Changing a minibinder against a Burkholderia thioredoxin domain

This site on a thioredoxin domain-containing protein from the Burkholderia cepacia complex posed a mixed chemical problem. Leucine, valine and phenylalanine side chains lay among small polar residues, exposed backbone and basic groups, so a binder had to cover nonpolar surface while leaving polar atoms with partners or water.

Target sequence: MLKVESPAQLSGQVLTASKALLFLTKPGCPESPVVKDRLERIAGRNSSLVIAMADMSRVPGLATVLKVSQSPTVVLFRRGQRISELTGRMTGMQIQALVDSVHW

Starting binder sequence: MFEEVNIDKIAEALESIDDGELLVPVKKDGKQAMLVIEVKKEGNKKNLTFLVLGDDESKKKKVKVSEPKNLKESLKEIIKKLGLKIIQIDD

The two are predicted to dock like this:
Amino acid sequence: MLKVESPAQLSGQVLTASKALLFLTKPGCPESPVVKDRLERIAGRNSSLVIAMADMSRVPGLATVLKVSQSPTVVLFRRGQRISELTGRMTGMQIQALVDSVHW
Amino acid sequence: MFEEVNIDKIAEALESIDDGELLVPVKKDGKQAMLVIEVKKEGNKKNLTFLVLGDDESKKKKVKVSEPKNLKESLKEIIKKLGLKIIQIDD
Repeated sequence: MLKVESPAQLSGQVLTASKALLFLTKPGCPESPVVKDRLERIAGRNSSLVIAMADMSRVPGLATVLKVSQSPTVVLFRRGQRISELTGRMTGMQIQALVDSVHW
Repeated sequence: MFEEVNIDKIAEALESIDDGELLVPVKKDGKQAMLVIEVKKEGNKKNLTFLVLGDDESKKKKVKVSEPKNLKESLKEIIKKLGLKIIQIDD
């Protein structure tokens, strides 16, 4: 899983991908390990899907631009366009449904 | 000519957005950066706000355009004015 520590990294490593999930989290978020594990399993089944994570406390400008203040949040990007997102508690089924909303 | 192809794709994406943002990978002065194009529809008008974010998190000047008559020409002018080069997005 890629770690995004600046808007430039998001731009060069995530937004250049055809399809990507960005996982936004905060320090101490109890859901983060579970969401991370679910994302890695989904990426293992989808070789064209880029997965990345960003700590909103380390990249506050990115969270502001995306208007995300809650952890966890998973945002789906397609060729640099934000398509959809999940915020709060999320199941593996919900994340998979998010991925399935974008057909290849 | 590659820049014109990317501008067409950006324009098509912006036409499909009424309220939201498009994130465009760019270079400014040879350095990787992110162009944020925020679209806000107020009635029948689309307002565009352009913001460039780089490594420095320095606040960047916003450029606002209200309901451009020619979206592609406005994009070309603004991108050139901001000193940006669009990075080819892999299809």

In the 91-residue starting binder, strand residues L23, P25 and M34 converged on target L15, while binder E21, E38 and D91 formed salt bridges with target R82, K67 and R79, respectively. All structures, and every verdict on how a change affected binding, came from computation rather than measurement.

Each candidate was made from and compared with the reference, meaning the best design so far. Residues belong to the binder unless marked as the target's.

1. V36->I left predicted affinity about the same and was not kept. Both side chains rested against target V65 from the second strand, so the extra methylene found no new partner.

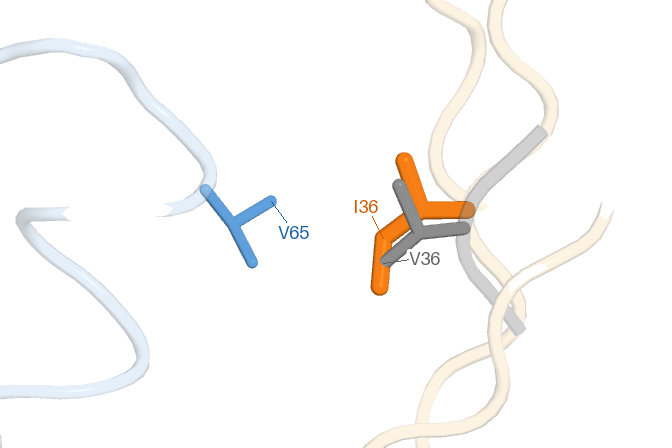
V36->I beside target V65, with the old side chain gray, the new one orange and the target blue. Each close-up shows one of several predicted models, with close polar atoms joined by dashes; the discussion ignores those that don't recur across predictions.

2. D91->Y made no appreciable difference to predicted binding and was set aside. The terminal residue traded its salt bridge with target R79 for packing against the same arginine, suggesting that a negative charge was optional here.

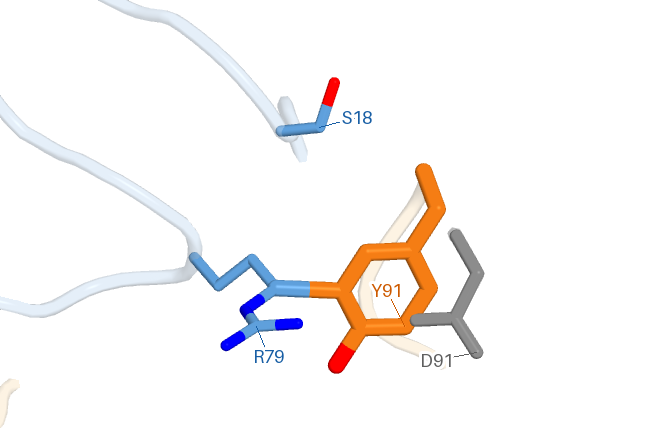
D91->Y with target S18 and R79.

3. L23->K, P25->S and D55->I together lowered predicted affinity and were dropped. On the first strand, L23 had covered target L15 and F77, and P25 had met target S11, L15 and T16; loop residue D55 had only grazed the target. The candidate could not be placed reliably. Putting polar groups on a nonpolar patch was a plausible cause, but no change was isolated.

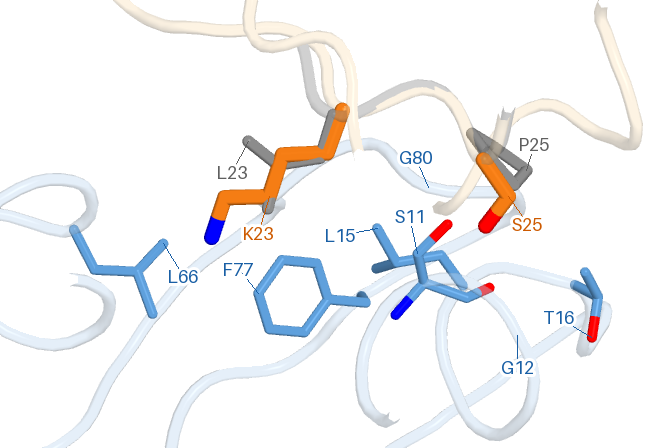
L23->K and P25->S laid onto the earlier pose, near target S11, L15, T16 and F77.

4. With A13->M and P25->V, predicted binding was weaker, and the reference stood. A13, in the first helix, had scarcely reached target Q81, whereas P25 had sat against target L15 and T16. The new binding geometry was uncertain, and either change could have been responsible.

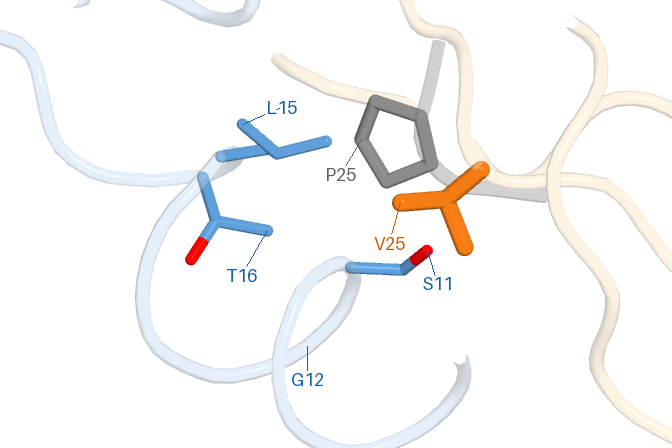
P25->V with target S11, G12, L15 and T16.

5. V26->I with Q32->Y raised predicted affinity, and both entered the reference. Position 26 only brushed target S11 before and after. On the second strand, Y32 gave up glutamine's hydrogen bond to target S11 and lay across target A8, S11 and G12, while D55 gained a hydrogen bond to the backbone of target A8. Small helix residues can leave a flat seat for a ring, though the tyrosine's own contribution was not isolated.

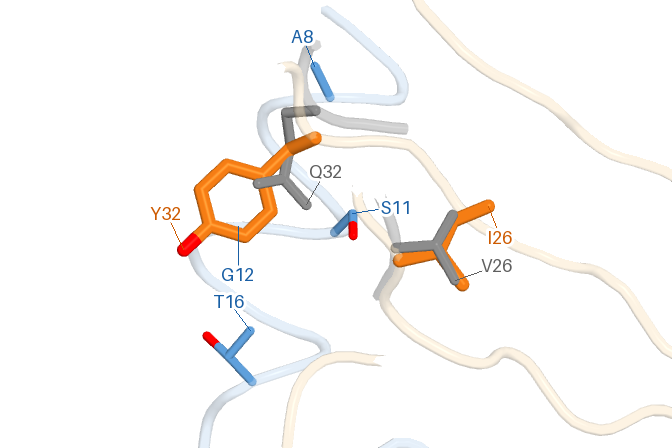
Q32->Y and V26->I with target A8, S11, G12 and T16.

6. M34->D made predicted binding far weaker and was rejected. Methionine had reached from the second strand to target P7, L10 and L15; with aspartate, no dependable arrangement emerged. The likely cost was stripping water from a carboxylate among hydrocarbon side chains that could not compensate for it.

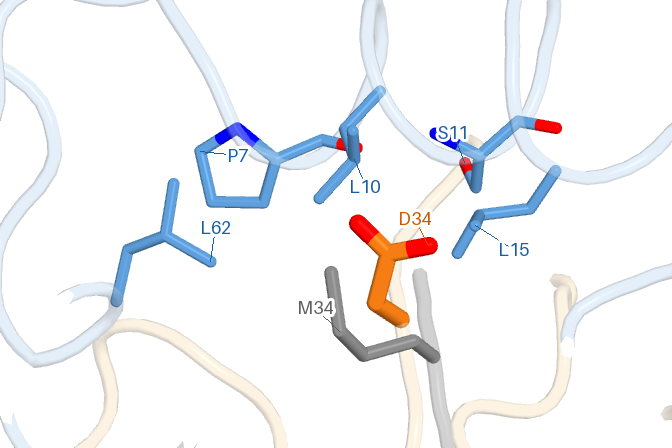
M34->D with target P7, L10, L15 and L62.

7. Predicted affinity held about level with E21->Y and D90->Q, so neither was kept. Y21, on the first strand, leaned on target K67 instead of pairing with target R82, and loop residue Q90 gained backbone hydrogen bonds with target T16 and S18. Gains and losses may have cancelled, or each may have been small.

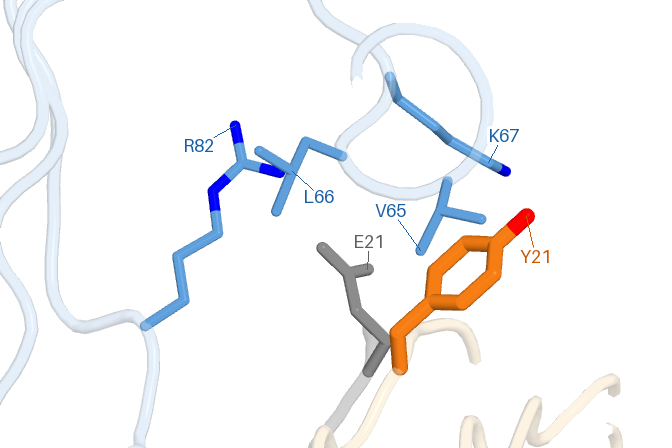
E21->Y with target V65, L66, K67 and R82.

8. S16->N and E38->D left predicted binding essentially unchanged and were not adopted. Helix position 16 made no lasting target contact in either form. On the second strand, D38 preserved the salt bridge to target K67, which E21 now also reached. The flexible lysine apparently accommodated a shorter acid.

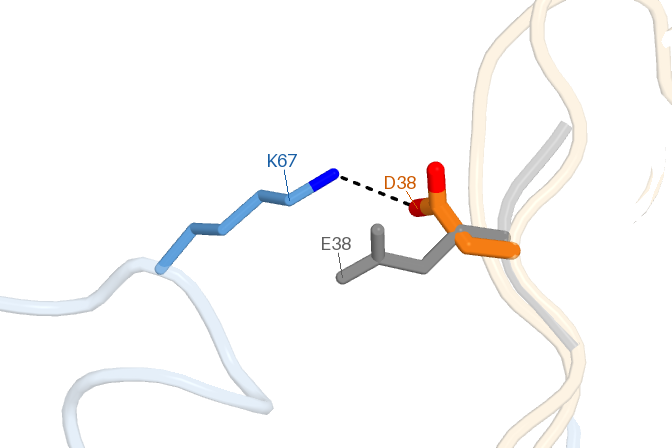
E38->D beside target K67.

9. P25->E with L53->I gave much lower predicted affinity and was discarded. P25 had contacted target L15 and T16, and L53, on the third strand, target P7 and V65. No trustworthy model of the new contacts was available. A charge beside target L15, altered branching at position 53, or both could have spoiled the fit.

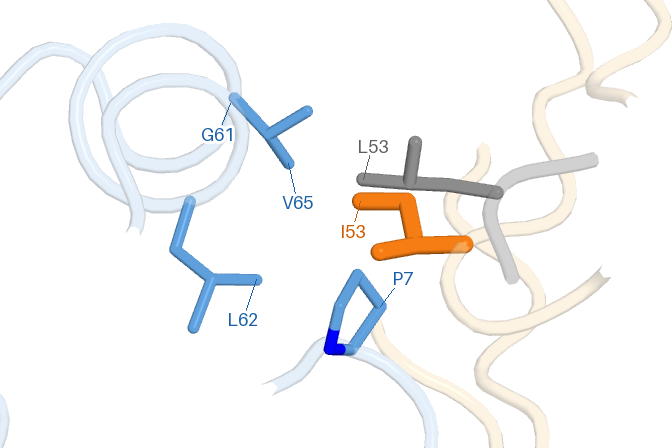
L53->I laid onto the earlier pose, near target P7, G61, L62 and V65.

10. E3->Q, A13->I and E21->Q strengthened predicted binding, and all were carried forward. Position 3 still had no steady target contact, and position 13 still only skimmed target Q81. Q21 replaced the salt bridge to target R82 with packing and hydrogen bonds, including one between backbones, and also bonded to the backbone of target V65. An amide can donate hydrogen bonds as well as accept them, which may have suited this spot, but the gain belonged to the changes as a group.

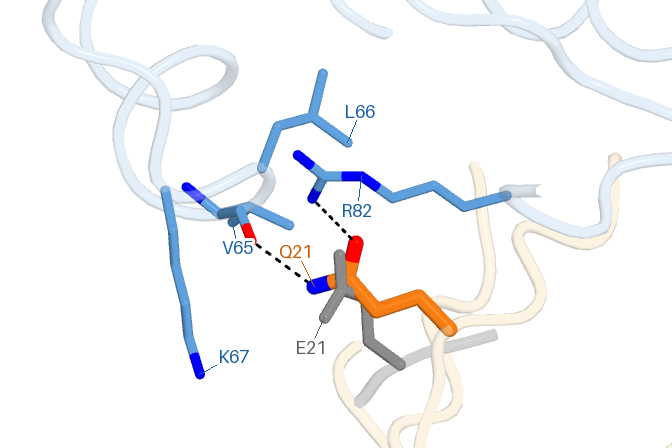
E21->Q with target V65, L66, K67 and R82.

11. A33->L lowered predicted affinity and was not kept. This second-strand residue retained its backbone hydrogen bond to target S11, but neighboring M34 lost contact with target P7, S11 and L62. The bulkier side chain may have shifted how the strand sat.

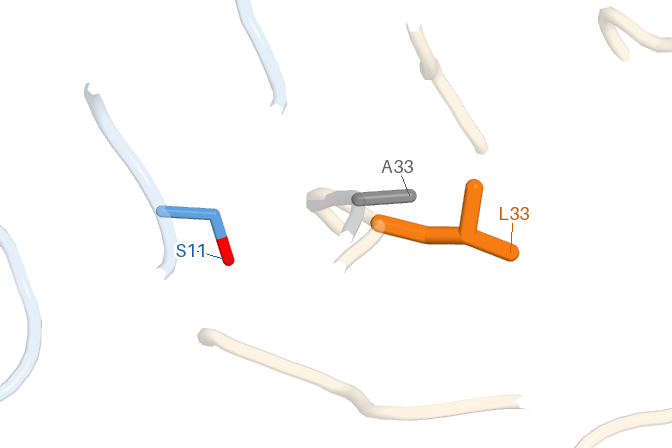
A33->L beside target S11.

12. Predicted binding was far weaker with L23->K and L53->A, leaving the reference in place. L23 had covered target L15 and F77, and L53 target P7 and V65; the candidate's placement was unresolved. Both candidates containing K23 fared poorly, consistent with a penalty for burying charge, although lysine was never tried alone and alanine also removed nonpolar bulk.

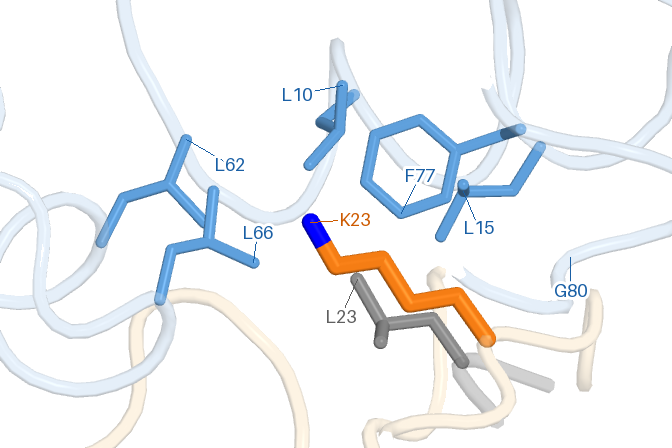
L23->K laid onto the earlier pose, near target L15, L66, F77 and G80.

13. D55->W weakened predicted binding and was dropped. Aspartate had hydrogen-bonded to target S6 and the backbone of target A8, whereas tryptophan found no stable contact. The first turn of a helix exposes backbone NH groups, which probably suited a small acceptor better than a large ring.

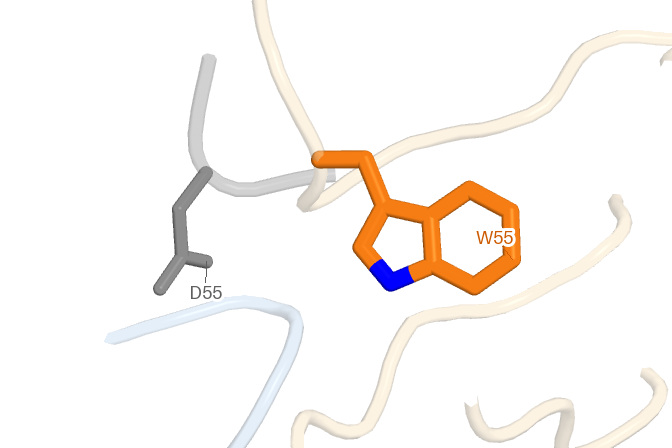
D55->W, with the old binder laid onto the new pose.

14. D90->P gave higher predicted affinity and became part of the reference. Aspartate had hardly met target R79, but proline nestled against target T16, A17, S18 and R79 and made a backbone hydrogen bond to that arginine. Its ring may have both supplied contact surface and steadied the binder's tail.

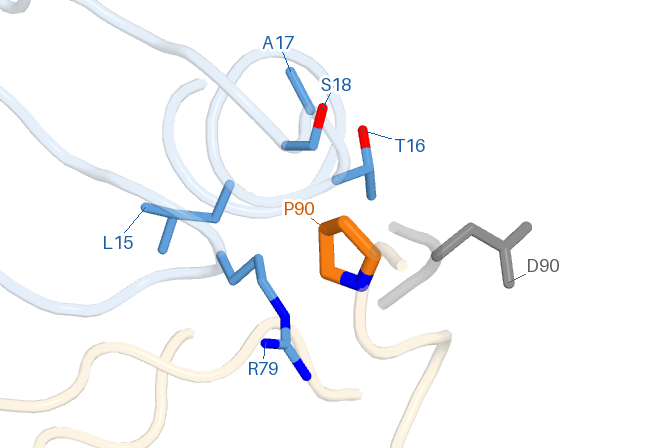
D90->P with target T16, A17, S18 and R79.

15. After Q21->I, predicted affinity was about the same, so glutamine stayed. Isoleucine lost the side-chain hydrogen bonds to target V65 and R82 but kept the packing and backbone pairing with the latter. The amide's bonds therefore seemed dispensable, however attractive they had looked in candidate 10.

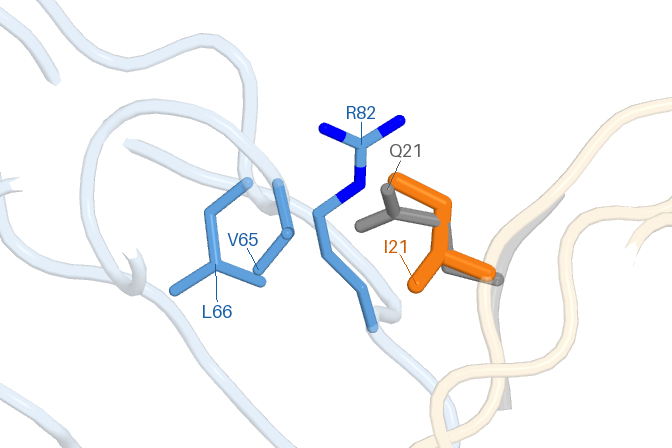
Q21->I with target V65, L66 and R82.

16. A33->T sharply reduced predicted affinity and was rejected. The backbone bond to target S11 survived, but Y32 lost contact with target G12, L51 with target V65, and D55 its hydrogen bond to target S6. As with leucine, a larger side chain may have disturbed the sheet's seating, though these contacts did not fully explain so large a drop.

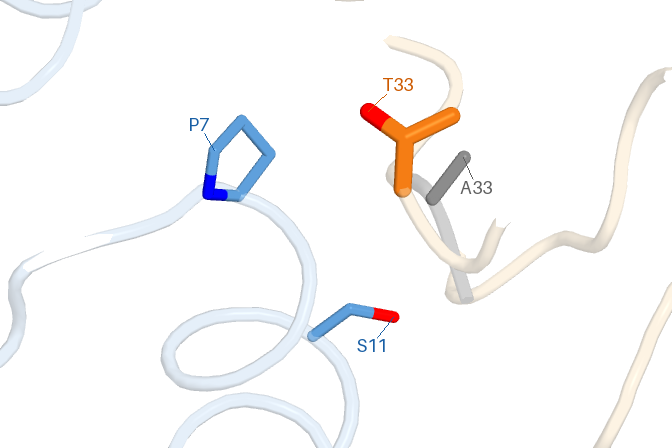
A33->T with target P7 and S11.

17. M34->I made predicted binding stronger and was adopted. In the reference, methionine touched target L10 and L15; isoleucine kept both and added target P7 and S11, while L53 gained target L62. Set beside the aspartate result, this suggested a preference for a nonpolar side chain, with the compact, branched one fitting better.

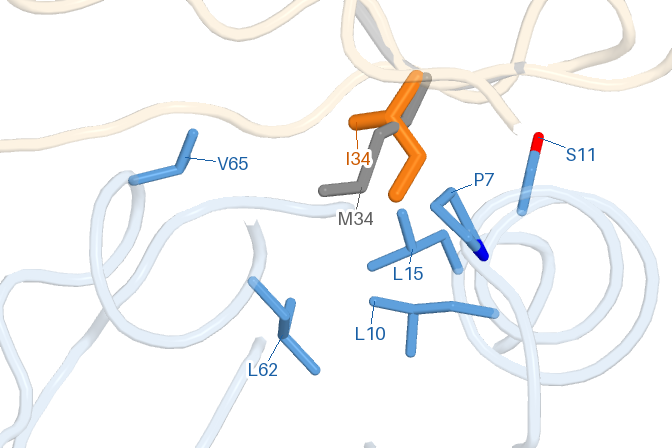
M34->I with target P7, L10, S11 and L15.

Candidate 17 was the best design overall, carrying E3->Q, A13->I, E21->Q, V26->I, Q32->Y, M34->I and D90->P. Its predicted binding was far stronger than the starting binder's, and its interface was modelled with confidence.

Final binder sequence: MFQEVNIDKIAEILESIDDGQLLVPIKKDGKYAILVIEVKKEGNKKNLTFLVLGDDESKKKKVKVSEPKNLKESLKEIIKKLGLKIIQIPD

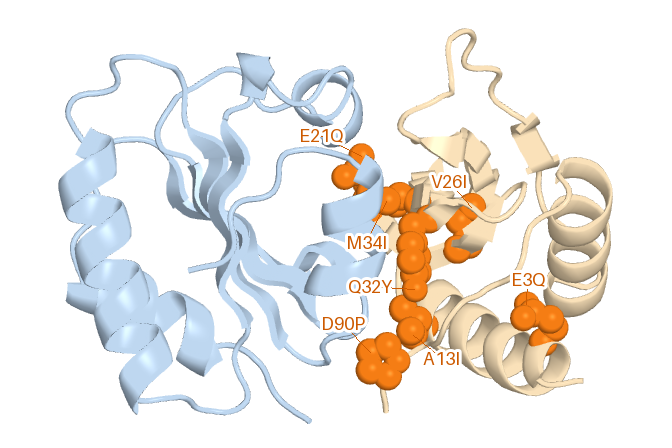
The whole final complex, with the target pale blue, the binder pale orange and side chains that differ from the start as orange spheres.

The predictions favored a nonpolar sheet face, with L23, P25, I34 and L53 covering target P7, L10, L15, L62, V65 and F77, and valine or isoleucine at position 36. Around it, they favored alanine at 33, aspartate at 55 by the start of the target helix, and proline at 90 against the target loops. Tyrosine at 32 was favored in company with isoleucine at 26. Positions facing the target's basic residues were more forgiving: 21 accepted glutamine or isoleucine with its backbone paired to target R82, 38 either acid, and 91 aspartate or tyrosine. The predictions argued against enlarging A33, replacing D55 with a bulky nonpolar residue, and putting charge into the nonpolar center, most clearly at 34 and probably also at 23 and 25.